# Reading a nanobody interface on a cupin domain

The surface covered by the binder consisted mainly of a loop and strands near the target's N-terminus, together with its C-terminal strand and tail. It mixed exposed hydrophobic side chains with charged ones and offered backbone groups for hydrogen bonding. The target was a ChrR-like cupin domain-containing protein from Pedobacter ginsenosidimutans, and the binder was a 122-residue nanobody.

Target sequence: MKYQHIKPEDFIWMESEIGIQTARFSDFGVIMSVVRGKKGTTSKSHSHSEGSYIFIVSGKVKIDEFILEPGTAGACRPGAGHYQQTFLEDSEYIVCRSAKDSITLEEV

Starting nanobody: QVQLQESGGGLVQAGGSLRLSCAVSGSIASSYNVGWYRQAPGKQREFVASIDFDGFLIYRDSVKGRFTISRDNAKNTVYLQMNSLKPEDTAVYYCNAKLYKRGRGPSKTDYWGQGTQVTVSS

A model of the two together, with the target as the first chain:
């Protein structure tokens, strides 16, 4: 079957950091992540091995010096250096990456 | 209930390799993520690497490229292959399992193993 979906009640939500929740849907060689962030939360610096496309669904998210509002699409290059995100409002976005992606956490 | 048993620790010279195993047993029908943490004397326990239920990988920067985490679901065992070991990798290594339920928000139960000593001599 060429089509797949997941219902909201069937996601597995992980609190990846305090104030940041993530659920992943992975099929056909792509990971789609749904990310929720509470206003005032700043993520730990990290990097991804694969490039990504991001779409802001709601709220307002600052990624490094950029402020992203709903409807904004973005892309990050594979292996891009450390970047940090801050949720200026309660926010939700989706991000898609290759299923081969991995995260490297920056030491503090 | 879930039990974790680490094995594979030992004494090795710098530049050497070890493979740690974490055998997961008990009621494991839930989705679970497995992580390795380590603690040296007088220091806080620190994250090393993890593999999520869907295969997603996370590494601590200082071990990326030297350590590889992998999962054998048929054996309910997670491995940490540690190559190019350095004296600063000396620690007790702990396995952690985080069990999650499906739903509209997060839920998590943590389980920890007893630890296995890794000593890297210079």

Every structure and binding outcome described here was computed, not measured. Numbering runs sequentially along each chain and follows no antibody scheme. Mutations always refer to the nanobody, and each round was built on and compared with the running best, initially the starting design.

## Round 1: F56→E + R102→G

F56 in CDR2 lay against target R24, I31, D101, S102 and I103. R102 in CDR3 touched target D10 and I12 and hydrogen-bonded to the D10 backbone. The pair was predicted to be strongly deleterious, and no reliable complex emerged. Placing a carboxylate beside two isoleucines and an aspartate may have been costly, although glycine also removed a contacting side chain.

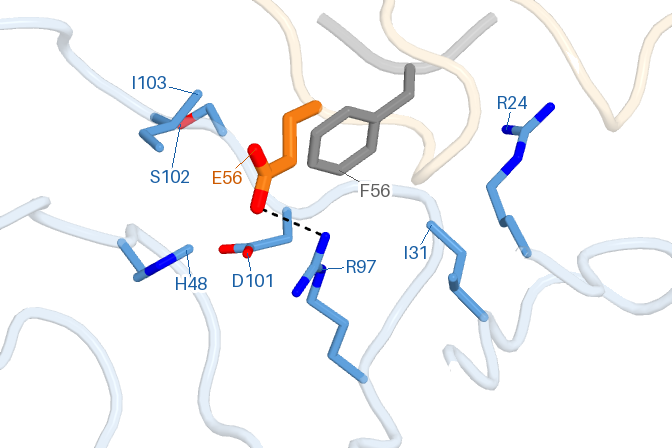
F56→E among target R24, I31, D101 and I103, with the old side chain gray, the new one orange and target residues blue. Each close-up shows one of several predicted models, with close polar atoms joined by dashes; only those that persist from model to model count as bonds in the text.

## Round 2: D52→Y + Y59→L

In CDR2, D52 formed a salt bridge with target R24, while Y59 paired its backbone with target I103 and L105. These mutations were computed to be highly unfavorable, leaving the binding geometry uncertain. Leucine can make the same backbone bonds, so the tyrosine ring at 59 may have had a supporting role, but neither mutation could be blamed individually.

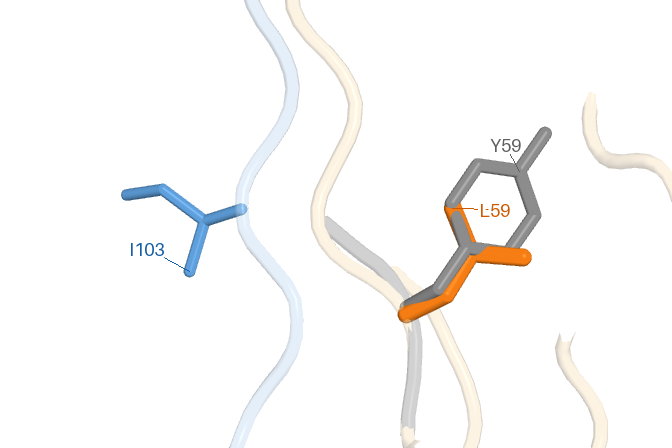
Y59→L beside target I103.

## Round 3: N33→W + L57→Y

N33 in CDR1 grazed target M14, and L57 in CDR2 shared a backbone hydrogen bond with target I103. Enlarging both was predicted to be severely deleterious. The variant had no dependable pose, and crowding by either ring was a possible cause.

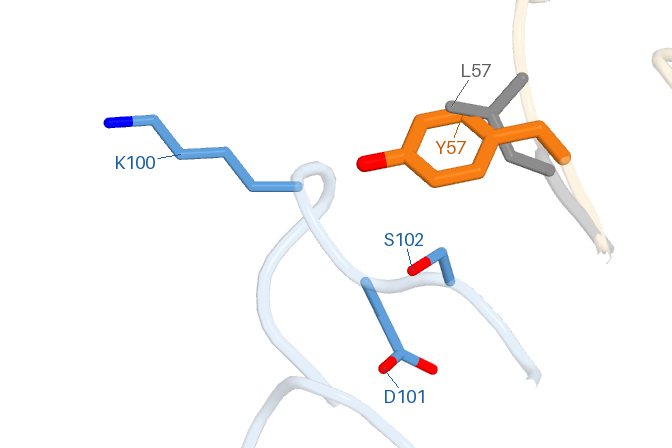
L57→Y overlaid on the earlier pose, near target K100, D101 and S102.

## Round 4: F53→M + I58→V

Two CDR2 residues changed: F53, which rested on target I12 and M14, and I58, which rested on target I103 and L105. The result was computed to be very unfavorable, with no trustworthy placement. Both replacements stayed hydrophobic, suggesting that at least one patch needed a particular shape or volume.

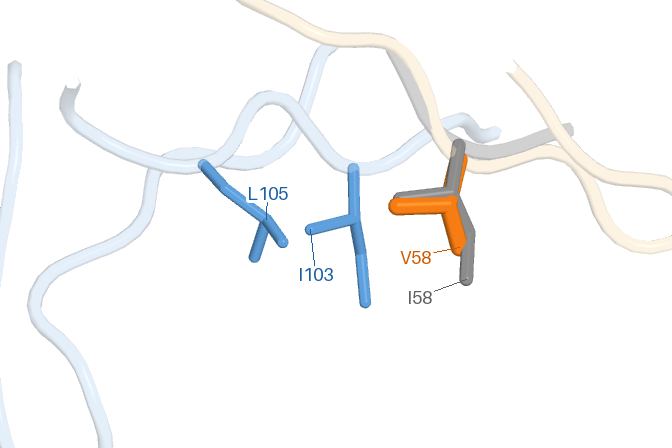
I58→V next to target I103 and L105.

## Round 5: S31→P + R104→H

S31 in CDR1 only brushed target I12. R104 in CDR3 contacted target P8 and E9, formed a salt bridge with E9, and hydrogen-bonded through its backbone to target R36. The combination was predicted to be beneficial and became the running best.

P31 now packed against I12, while H104 kept everything except the salt bridge. That charge pair appeared dispensable, and proline may have helped by adding nonpolar contact or stiffening CDR1.

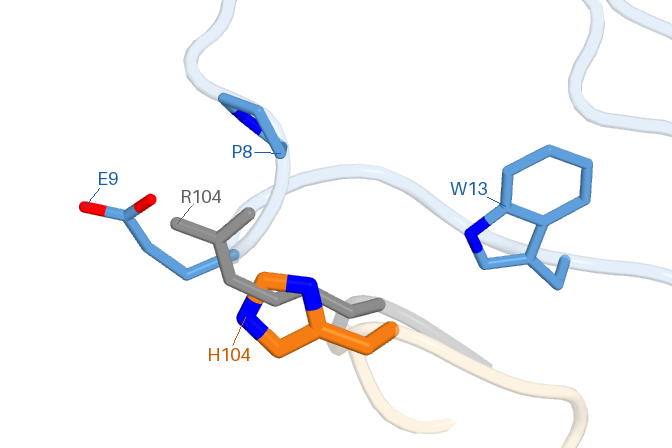
R104→H with target P8, E9 and W13.

## Round 6: L57→F + P106→G

L57 still bonded to the backbone of target I103, and P106 in CDR3 sat against target W13, E15 and Q21. A strongly deleterious effect was predicted, and the complex could not be modelled with confidence. Glycine may have loosened CDR3 and emptied a contact, or an aromatic ring may again have fitted poorly at 57.

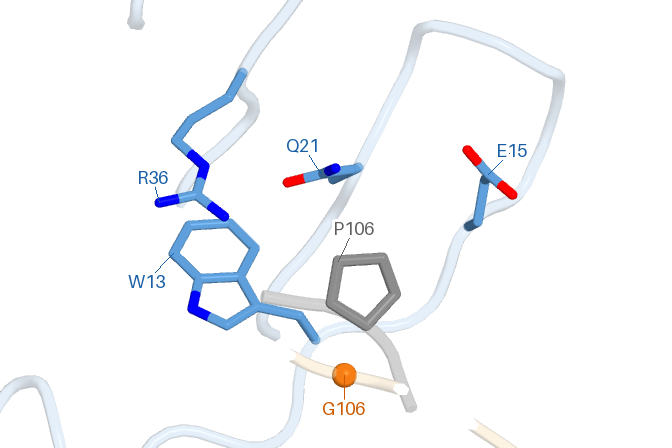
P106→G overlaid on the earlier pose, near target W13, E15 and Q21.

## Round 7: G103→Y + H104→G

The backbone of G103 in CDR3 hydrogen-bonded to target E9, F11 and W13, and its neighbor H104 contacted target P8, E9 and R36. This pair was computed to be unfavorable.

Y103 touched W13 and bonded to R36, but the original backbone bonds disappeared and G104 made no lasting contact. Nanobody F53 also left target I12 and M14. Gains elsewhere apparently did not repay the loss of a close backbone fit.

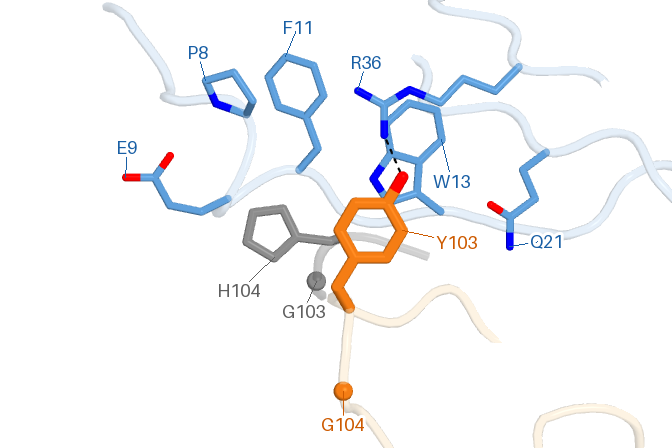
G103→Y + H104→G among target P8, E9, F11, W13 and R36.

## Round 8: F56→L + L57→T

F56 covered the patch around target R24, I31 and I103, while L57 reached the target through its backbone. The two mutations were computed to be favorable, and both were carried forward.

L56 retained contact with target R24, D101 and I103. T57 kept the backbone bond and added a hydrogen bond to target S102, to which nanobody K64 also switched from target T104. A small hydroxyl-bearing residue plausibly suited this polar strand edge, though leucine's share was not separated.

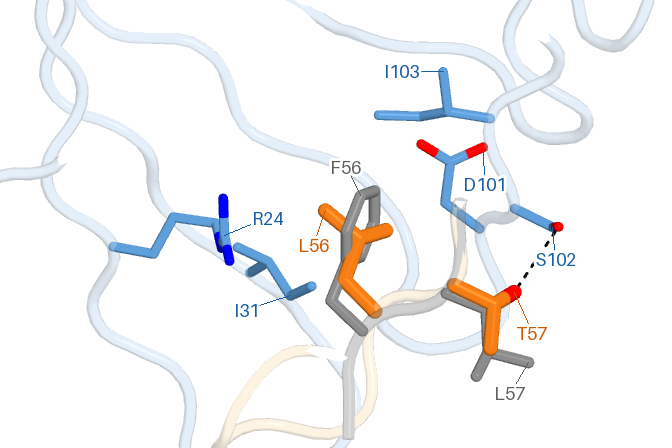
F56→L + L57→T beside target R24, I31, D101, S102 and I103.

## Round 9: D52→L + T57→K

D52 paired with target R24, and T57 bonded to target S102 and I103. Replacing them was predicted to be deleterious. L52 reached target M14 but gave up the salt bridge, and K57 kept only the backbone bond. Two polar interactions had been traded for a nonpolar contact, probably a poor exchange.

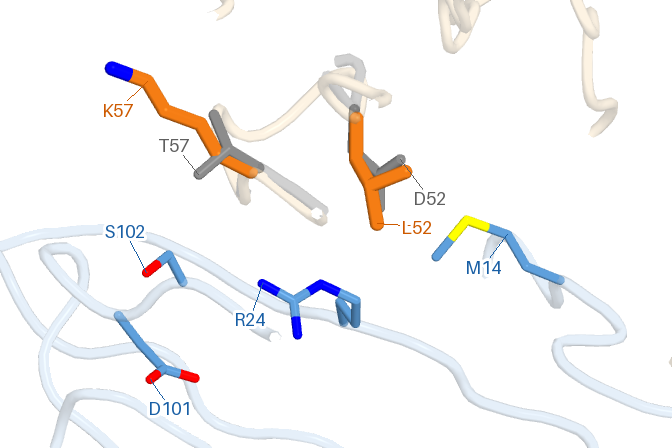
D52→L + T57→K near target M14, R24, D101 and S102.

## Round 10: P31→F + T57→D

P31 leaned on target I12, and T57 held its bonds to target S102 and I103. The variant was computed to be markedly unfavorable. Both replacements preserved those contacts, so the local contacts did not explain the loss. Nanobody F53 did leave target I12 and M14, and aspartate may have been repelled by nearby target D101.

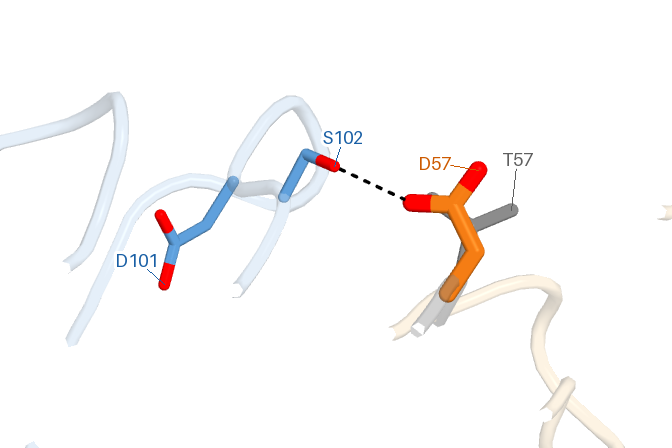
T57→D beside target D101 and S102.

## Round 11: I58→T + P106→F

I58 packed against target I103 and L105, while P106 met target W13, M14, E15 and Q21. Together the mutations were predicted to be highly deleterious, yielding no credible pose. Threonine brought a hydroxyl to a greasy patch, and phenylalanine may have been too large for proline's place.

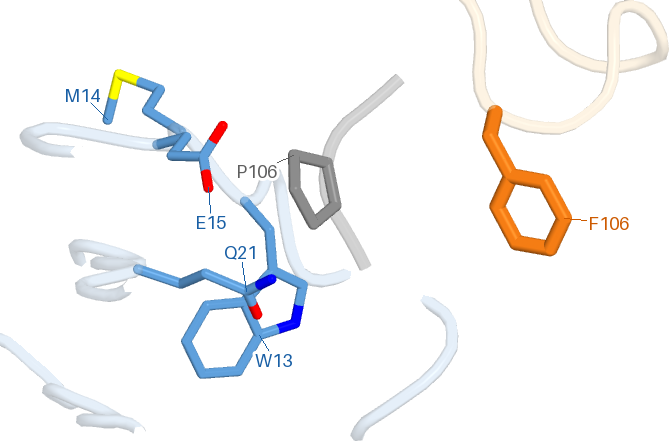
P106→F overlaid on the earlier pose, near target W13, M14, E15 and Q21.

## Round 12: L56→M + R102→S

L56 touched target R24, D101 and I103, and nanobody R102 engaged target D10 and I12. The computed effect was unfavorable. M56 exchanged D101 for target I31, while the new serine only skimmed target F11 and I12. Nanobody F53 again lost I12 and M14, so weaker coverage of that patch may have contributed.

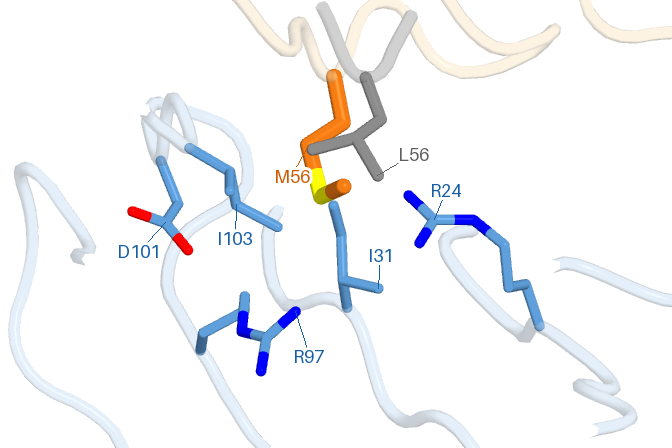
L56→M among target R24, I31, D101 and I103.

## Round 13: N33→S + D52→Y

N33 made only slight contact with target M14, and D52 still formed its salt bridge with target R24. This pairing was predicted to be beneficial and became the running best.

S33 had no persistent target contact, but Y52 packed on target M14 and S16 and hydrogen-bonded to target E17. Nanobody F47 and S50 also gained contacts with E17. Tyrosine offered both a ring and a hydroxyl, and the smaller serine may have made room. Since D52→Y also appeared in round 2, its value seemed to depend on the accompanying residues.

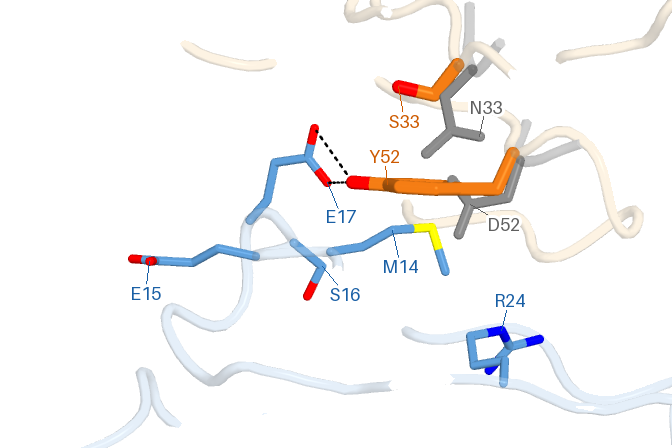
N33→S + D52→Y near target M14, S16, E17 and R24.

## Round 14: D54→Y + I58→V

D54 in CDR2 supplied the remaining salt bridge to target R24, and I58 covered target I103 and L105. The change was computed to be strongly unfavorable, with no convincing complex. Leaving R24 without an acidic partner was a plausible cost, but I58→V had also featured in round 4's large loss.

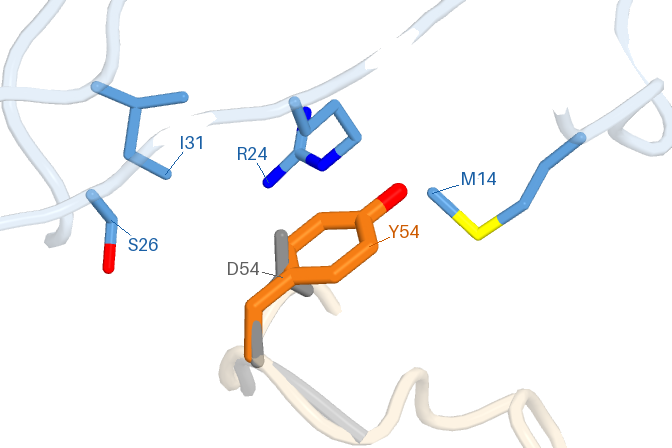
D54→Y overlaid on the earlier pose, near target M14, R24, S26 and I31.

## Round 15: Y52→R + L56→I

Y52 contacted target M14, S16 and E17, while L56 lay against target R24 and I103. These substitutions were predicted to be severely deleterious, and the pose became unreliable. Arginine may have been repelled by R24, or isoleucine's branching near the backbone may have distorted CDR2.

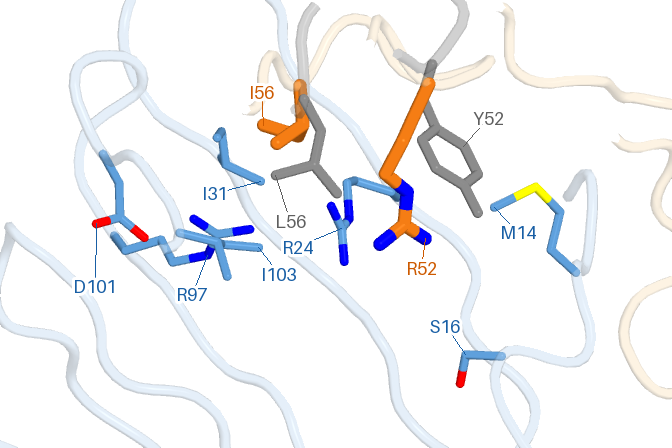
Y52→R + L56→I among target M14, S16, R24 and I103.

## Round 16: F53→L + K98→N

F53 covered target I12 and M14, whereas K98 in CDR3 scarcely reached target E17. The outcome was computed to be very unfavorable, without a well-defined complex. As in round 4, the aromatic ring at 53 may have been missed, though lysine could also have supported the loop or attracted E17.

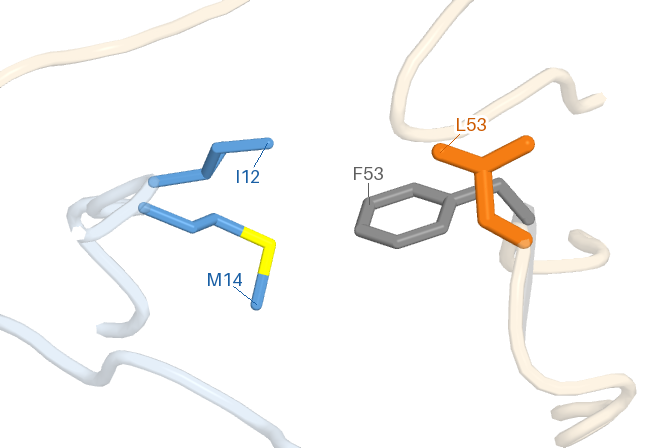
F53→L against target I12 and M14.

## Round 17: R102→F + G103→N

Nanobody R102 lay on target D10 and I12, and G103 shared a backbone hydrogen bond with target F11. Prediction marked the pair as strongly deleterious and gave no secure pose. As in round 7, a side chain at 103 may have obstructed the backbone's approach, although phenylalanine's effect was not isolated.

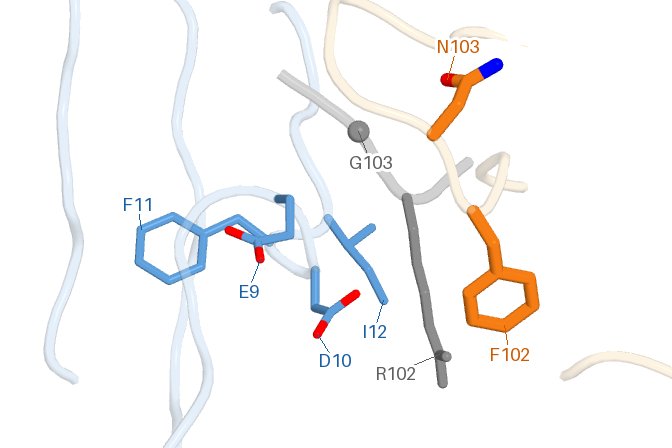
R102→F + G103→N beside target E9, D10, F11 and I12.

## Round 18: R102→A + P106→I

Nanobody R102 touched target D10 and I12, and P106 touched target W13 and Q21. The mutations were predicted to be roughly neutral and were not kept. A102 retained only D10, while I106 kept proline's contacts and added target M14. Both positions seemed to tolerate some change, perhaps because gains and losses balanced.

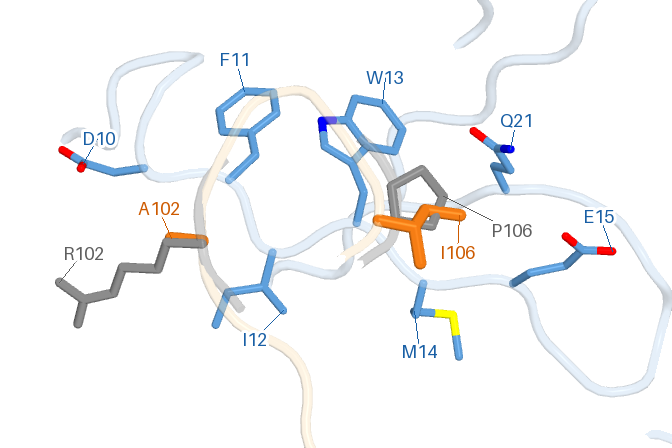
R102→A + P106→I near target D10, I12, W13, M14 and Q21.

## What this target wants from a binder

The overall best came from round 13 and carried S31→P + N33→S + D52→Y + F56→L + L57→T + R104→H. It was predicted to bind far better than the starting design, with a confidently modelled interface.

Final nanobody: QVQLQESGGGLVQAGGSLRLSCAVSGSIASPYSVGWYRQAPGKQREFVASIYFDGLTIYRDSVKGRFTISRDNAKNTVYLQMNSLKPEDTAVYYCNAKLYKRGHGPSKTDYWGQGTQVTVSS

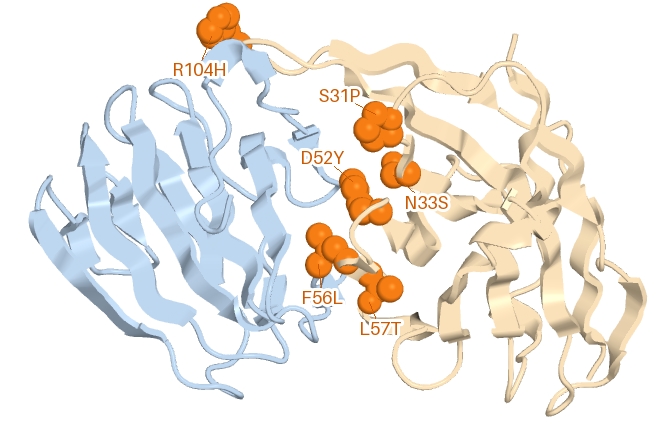
The final complex, with the target pale blue, the nanobody pale orange and side chains that differ from the start as orange spheres.

Along the target's C-terminal stretch, the predictions favored backbone pairing through nanobody T57, Y59 and D61. Threonine at 57 added a bond to target S102, while nanobody L56 and I58 covered target I103, and I58 and F47 covered target L105. Framework R60 and S62 held target E107.

On the N-terminal side, the favored design covered target I12 and M14 with nanobody P31, F53 and Y100. It combined a small residue at 33 with tyrosine at 52, reaching target E17, and kept acidic D54 opposite target R24. In CDR3, glycine at 103 allowed backbone contact, H104 met target P8 and E9, and proline or isoleucine at 106 covered target W13.

Because mutations came in pairs, the cautions apply to individual positions only by inference. The predictions argued against aromatic or charged residues at nanobody position 57, charge at 56, smaller residues at 58, any side chain at 103, and removing either the ring at 53 or the acid at 54.